A helical minibinder against ribosomal RNA small subunit methyltransferase G

The binder covered a mostly helical surface of ribosomal RNA small subunit methyltransferase G from Sulfurospirillum, where nonpolar side chains lay among basic and polar ones. All structures and binding effects described here were computed, and experiments might show otherwise.

Target sequence, possibly one domain of the protein: MASFTLPISFWEHADTFATLLLRYNQTHNISGAKTKEVVLKNVEDSIYPLQFLHVSEMKRAIDVGTGAGFPGLLLALALPHVHFSLFEPIAKKSAFLHLVKSTLCLKNVEVCTHRVEKVEGFEADLISSRAVTNTKMLINLCHNFITPKTTLLFYKGEMVEEEIQGLSHCKVYQKEKRYYLIMENVDVV

Starting binder, 67 residues: MSEREKFFEAFFREFLFQMLELIKERRRKKESNPEEIREMIKNFLKEFLKILAYFLEEEEEEEEEEQ

Predicted starting complex, target first:
Amino acid sequence: MASFTLPISFWEHADTFATLLLRYNQTHNISGAKTKEVVLKNVEDSIYPLQFLHVSEMKRAIDVGTGAGFPGLLLALALPHVHFSLFEPIAKKSAFLHLVKSTLCLKNVEVCTHRVEKVEGFEADLISSRAVTNTKMLINLCHNFITPKTTLLFYKGEMVEEEIQGLSHCKVYQKEKRYYLIMENVDVV
Amino acid sequence: MSEREKFFEAFFREFLFQMLELIKERRRKKESNPEEIREMIKNFLKEFLKILAYFLEEEEEEEEEEQ
Repeated sequence: MASFTLPISFWEHADTFATLLLRYNQTHNISGAKTKEVVLKNVEDSIYPLQFLHVSEMKRAIDVGTGAGFPGLLLALALPHVHFSLFEPIAKKSAFLHLVKSTLCLKNVEVCTHRVEKVEGFEADLISSRAVTNTKMLINLCHNFITPKTTLLFYKGEMVEEEIQGLSHCKVYQKEKRYYLIMENVDVV
Repeated sequence: MSEREKFFEAFFREFLFQMLELIKERRRKKESNPEEIREMIKNFLKEFLKILAYFLEEEEEEEEEEQ
């Protein structure tokens, strides 16, 4: 079984993204990342859990609360065969996502300036989020996109084990202080 | 000028600047024909119109919050 391999262009695109983010962040404070080193660490964090997923047959994904692009925009750069809808209701942040999409000519990205629970859904193969929202609330917010085949990928901190109490089909992977929660066969109430 | 208006003015200037720089880069490298450049411009303008729509929607919401 072939492992995931980053596109040749990934790091060039990530470098351009980082440059745009830092420039924009100086004026508009859309992210806490203040240096290129920190931005690139967040890029690495975004794509790190892809090694734990089977992504080759995925076609459609959403990212909830994308913010300045994490993780959804970076995942879209890594997975050009997957179409990502990036949900970011704050116009200042979604406008930045549009700038990056245009600058990098990304064909597999749609920026959605709407709350995810308020739009007509579709069957998503992957739902990603680094939002601080509690895990069970995130699942409920995404109900329009979850099917039995959907994989959830949530980027969490040390409280992840508390957040998933009572949930089934959870796998948690850790690198340093970051926890990557992967869930399958999620029941939506 | 409000902070919101300052943001969108600066953003629109940056957006157009990036489009022009990308066009210059493509023409210098001869990586694309004129039709490919036209399609790139079209895609930039489509995104521009979406951002403008967001700006108009947010302006209405901000007015309600000021009350």

The binder's first helix lay across the target's Leu20 to His28 stretch and reached Leu99, while its second followed the target helix bearing Ala91, Ala95, His98 and Lys101. Each mutant was compared with the reference, the best design so far.

The E47Q mutant gave a predicted loss. Glu47, on the binder's second helix, had formed a salt bridge with the target's Lys101 and a hydrogen bond with His98. Glutamine has a similar shape but no charge, and the mutant could not be placed reliably on the target, suggesting that the charge mattered.

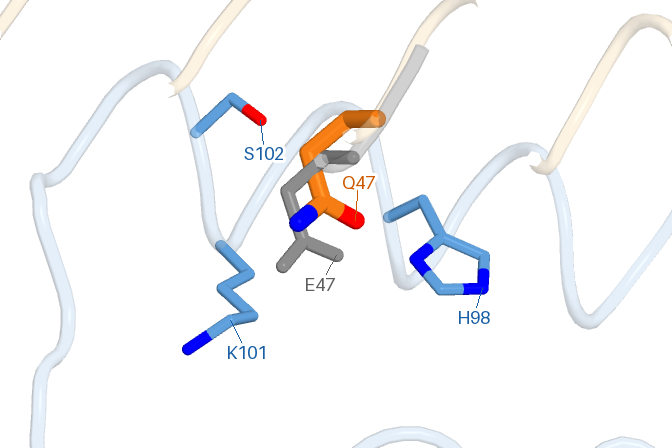
E47Q near the target's His98, Lys101 and Ser102, with the old side chain gray, the new one orange and target residues blue. The close-ups each come from a single predicted structure, whose polar contacts are dashed; the text follows the consensus of the predictions, so the two can differ.

F7Q/I51A brought a predicted gain and became the reference. On the first helix, Phe7 had rested against the target's His28 and Lys92; Gln7 stayed against His28 and added hydrogen bonds to it and to the Thr27 backbone. On the second, Ala51 touched the target's Ala95 and His98 just as the larger isoleucine had. The binder also shifted, so neither mutation could be credited alone.

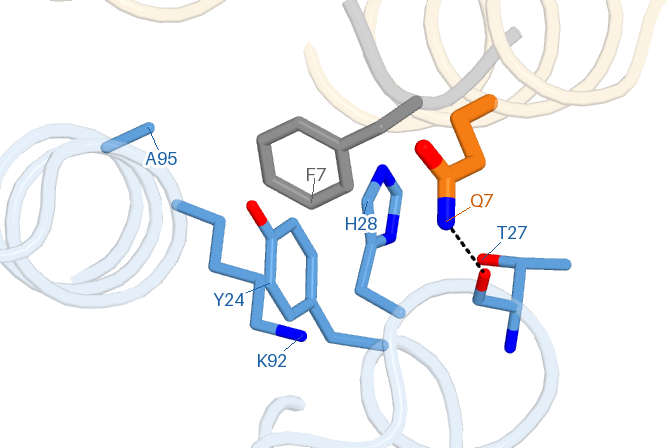
F7Q with the target's Tyr24, Thr27, His28, Lys92 and Ala95.

For F11Y/E47K, the predicted loss was large, and no dependable binding mode emerged. The binder's Phe11 had nestled against the target's Tyr24 and Ala95, where an added hydroxyl might fit poorly. Lysine at 47 would bring like charge toward the target's Lys101. Either could have been responsible.

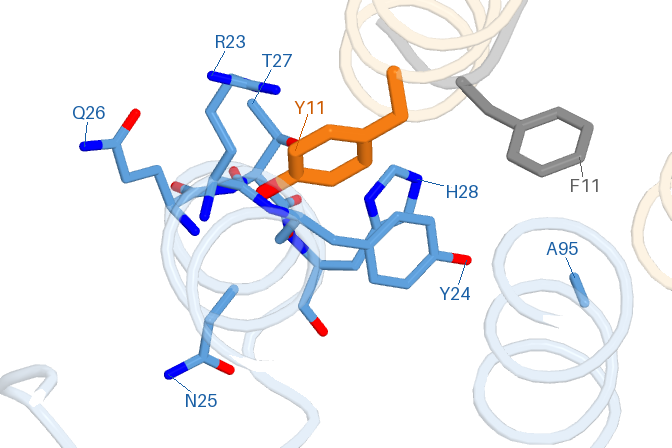
F11Y, overlaid on the reference pose, near the target's Tyr24, Thr27, His28 and Ala95.

F15L caused a large predicted loss. Phe15, on the binder's first helix, had lain against the target's Leu99, and the mutant's placement was uncertain. Leucine is also hydrophobic, so the size or flatness of the ring probably counted.

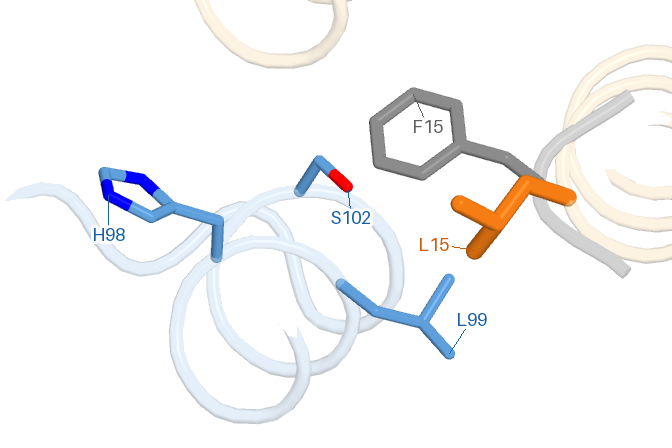
F15L, overlaid on the reference pose, beside the target's His98, Leu99 and Ser102.

E14L/E58I left predicted binding essentially unchanged, and the reference was kept. Leu14 gave up the first helix's salt bridge to the target's Arg23 but lay against Arg23, Tyr24 and Leu99, perhaps compensating through nonpolar contact. The binder's Glu58 had only grazed the target's Ala91, and isoleucine found no lasting partner.

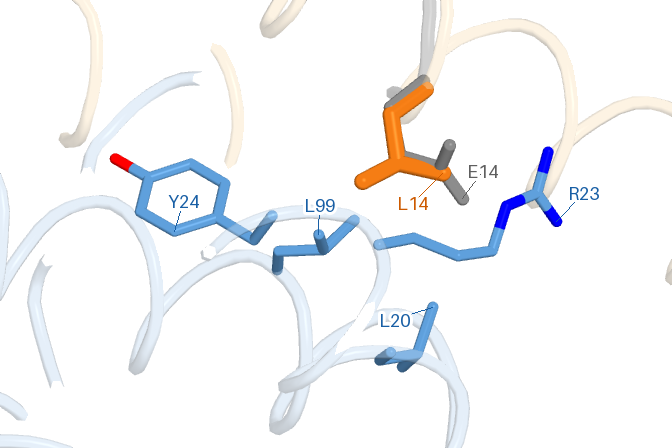
E14L among the target's Leu20, Arg23, Tyr24 and Leu99.

With N43G, the prediction again hardly moved, and the mutation was not retained. Neither asparagine nor glycine at this second-helix position made sustained contact with the target.

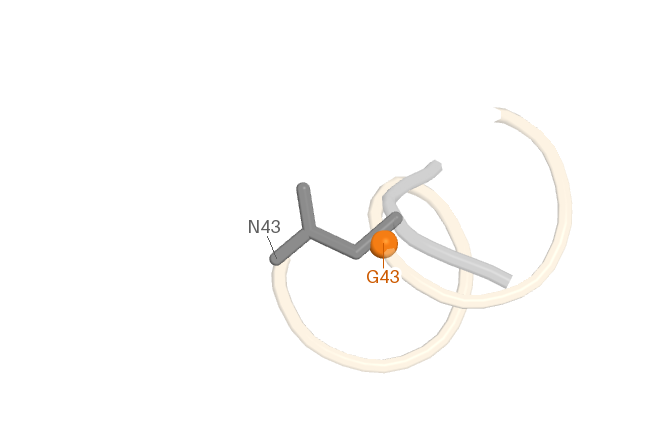
N43G, with no target residue near enough to be drawn.

The Q18V/F44Y mutant showed a large predicted loss. The binder's Gln18 had touched the target's Leu20 and Thr103, and Phe44 had covered Ser102 and Thr103. One side chain became shorter and the other gained a hydroxyl, both beside the same patch, but without a reliable model of the complex their effects could not be separated.

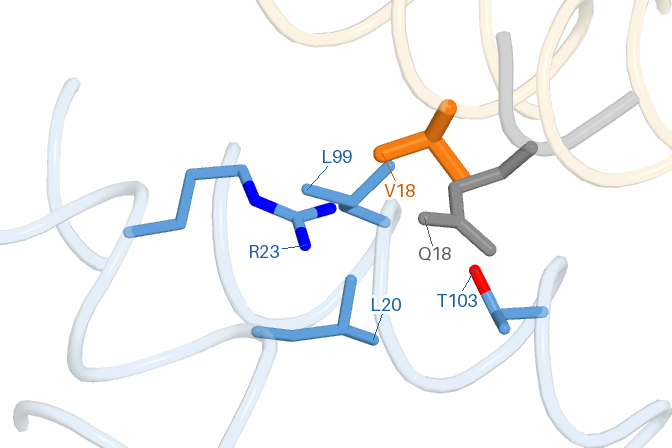
Q18V near the target's Leu20, Arg23, Leu99 and Thr103.

A51Y produced a large predicted loss and no convincing placement. The binder's Ala51 faced the target's Ala95 and His98 at close range. Isoleucine had been accommodated there, but a tyrosine ring was probably too bulky to fit between the helices.

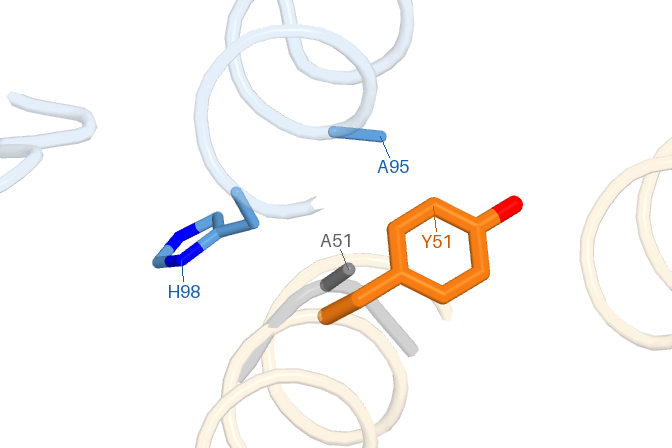
A51Y facing the target's Ala95 and His98.

For E14K, a large loss was predicted, with the binder's position left uncertain. The mutation replaced the acidic partner of the target's Arg23 with a positive charge. Since leucine had been tolerated here alongside E58I, repulsion was a likelier cause than the missing salt bridge alone.

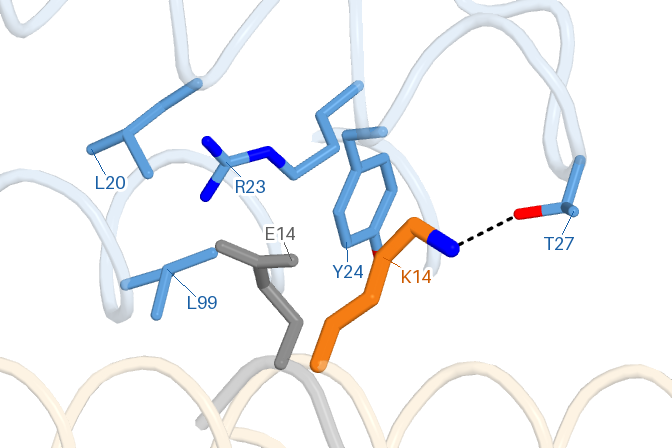
E14K near the target's Leu20, Arg23, Tyr24 and Leu99.

E47N/A51D led to a large predicted loss, with no trustworthy complex. Asparagine removed the binder's charge opposite the target's Lys101, while aspartate introduced one into the close contact with Ala95 and His98, where shedding water would be costly. Both were plausible causes.

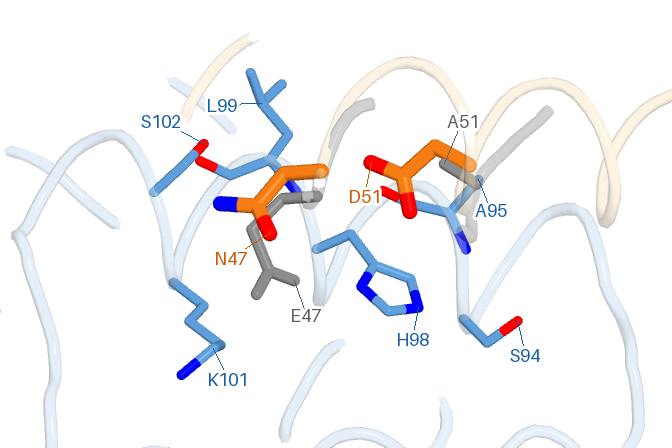
E47N/A51D, overlaid on the reference pose, along the target's Ala95, His98, Lys101 and Ser102.

Y54R yielded a large predicted gain and joined F7Q/I51A in the reference. Tyr54, on the second helix, had lain on the target's Ala91, Lys92 and Ala95. Arginine touched Ala91 and reached the loop residues Thr113 and Pro89, hydrogen bonding to the latter's backbone, a role suited to its length and many donor groups. The binder shifted, bringing its Phe55 onto the target's Ala91 and Lys92 and its Phe17 onto Arg23. The gain probably reflected this resettling as well as the new bond.

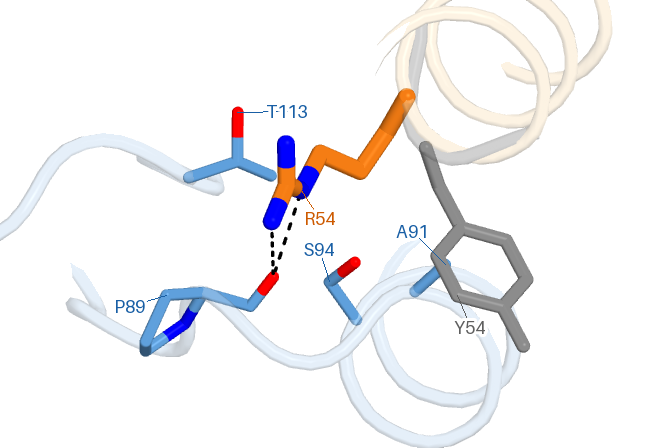
Y54R, with the old binder overlaid on the new pose, near the target's Pro89, Ala91, Ser94 and Thr113.

The outcome for E14L/E47Q was a large predicted loss. The mutant lacked both salt bridges, to the target's Arg23 and Lys101, and had no well-defined placement. The earlier results cast more suspicion on position 47.

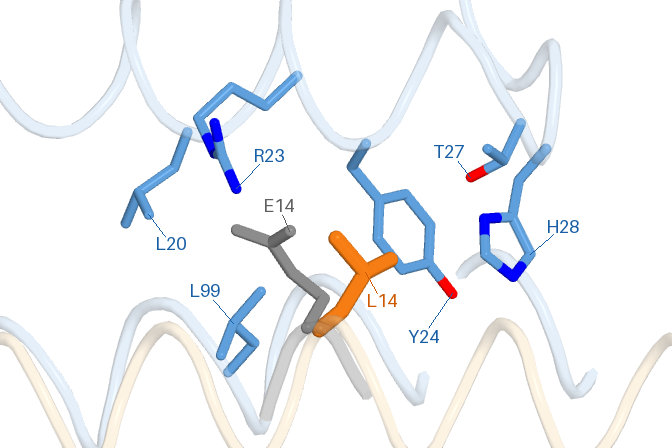
E14L, overlaid on the reference pose, near the target's Leu20, Arg23, Tyr24 and Leu99.

Q18F/F55Q resulted in a large predicted loss, and its docking was unresolved. A ring at binder position 18 may have crowded the target's Leu20 and Leu99, which glutamine had touched. Glutamine at 55 removed the aromatic cover from the target's Ala91, Lys92 and Ala95. Neither mutation was tested alone.

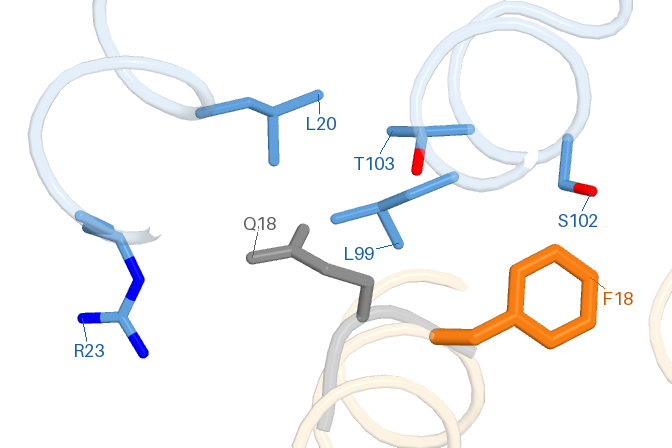
Q18F, overlaid on the reference pose, near the target's Leu20, Arg23, Leu99 and Thr103.

E47Q by itself, now in the Arg54 reference, gave a large predicted loss and again no reliable placement. The binder's Glu47 had retained its bonds to the target's His98 and Lys101 and also touched Ser102. Its charge apparently still mattered, and this mutation could by itself account for the E14L/E47Q result.

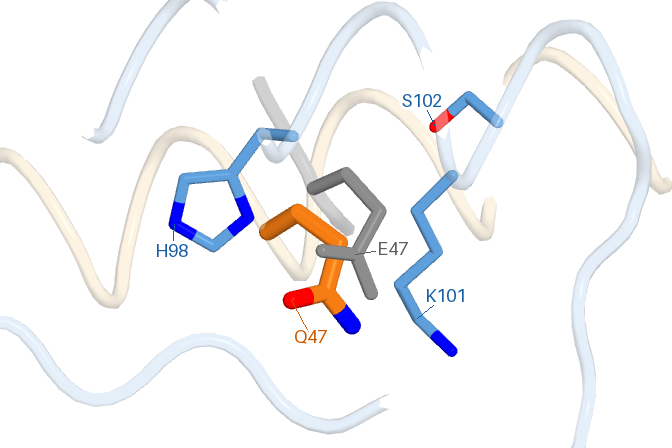
E47Q beside the target's His98, Lys101 and Ser102.

For F44Y/E47Q, too, the predicted loss was large and the placement doubtful. The binder's Phe44 had rested on the target's Ser102. Tyrosine did not make up for neutralizing Glu47, but its own effect remained unknown.

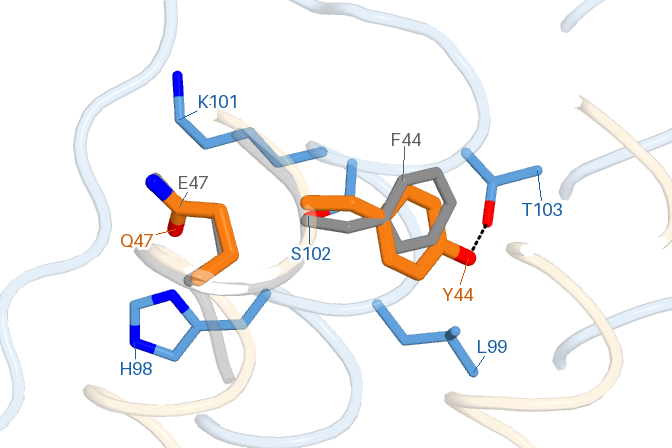
F44Y/E47Q near the target's His98, Lys101, Ser102 and Thr103.

The Q18V mutant gave a predicted loss. Valine kept the binder's contacts with the target's Leu20 and Leu99 and added Thr103, so the contacts did not explain the result. Its branched side chain, less favorable in a helix than glutamine, may have contributed.

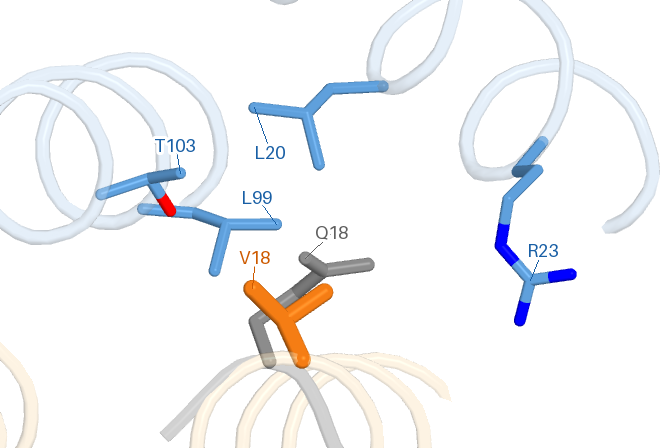
Q18V among the target's Leu20, Arg23, Leu99 and Thr103.

The best design overall was F7Q/I51A/Y54R, with a confidently modelled interface and a large predicted gain over the start.

Final binder: MSEREKQFEAFFREFLFQMLELIKERRRKKESNPEEIREMIKNFLKEFLKALARFLEEEEEEEEEEQ

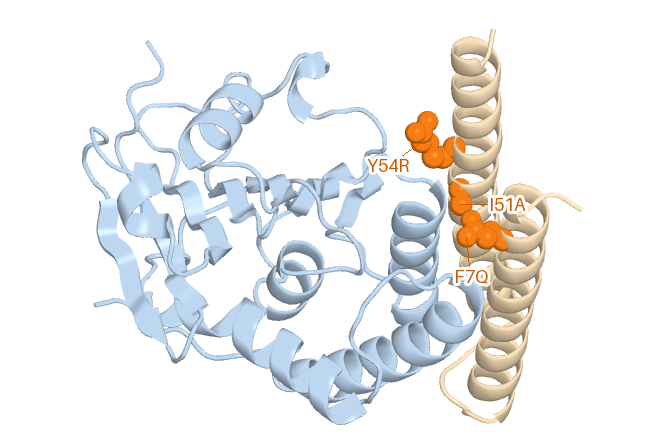
The whole final complex, with the target pale blue, the binder pale orange and the side chains that differ from the start as orange spheres.

On the binder's second helix, the predictions favored glutamate at 47 against the target's His98 and Lys101, and arginine at 54 reaching the Pro89 backbone. Alanine suited position 51, opposite the target's Ala95 and His98. On the first helix they favored phenylalanine at 15 on the target's Leu99 and glutamine at 18 beside Leu20. Gln7 against the target's His28 was adopted only together with Ala51. The binder's Phe11, Phe44 and Phe55 supplied further packing, although none was tested singly.

The predictions argued against removing the charge at binder position 47, placing a bulky ring at 51, shrinking Phe15 to leucine or putting valine at 18. Position 14 accepted glutamate or, in one double mutant, leucine, but a positive charge facing the target's Arg23 was strongly disfavored.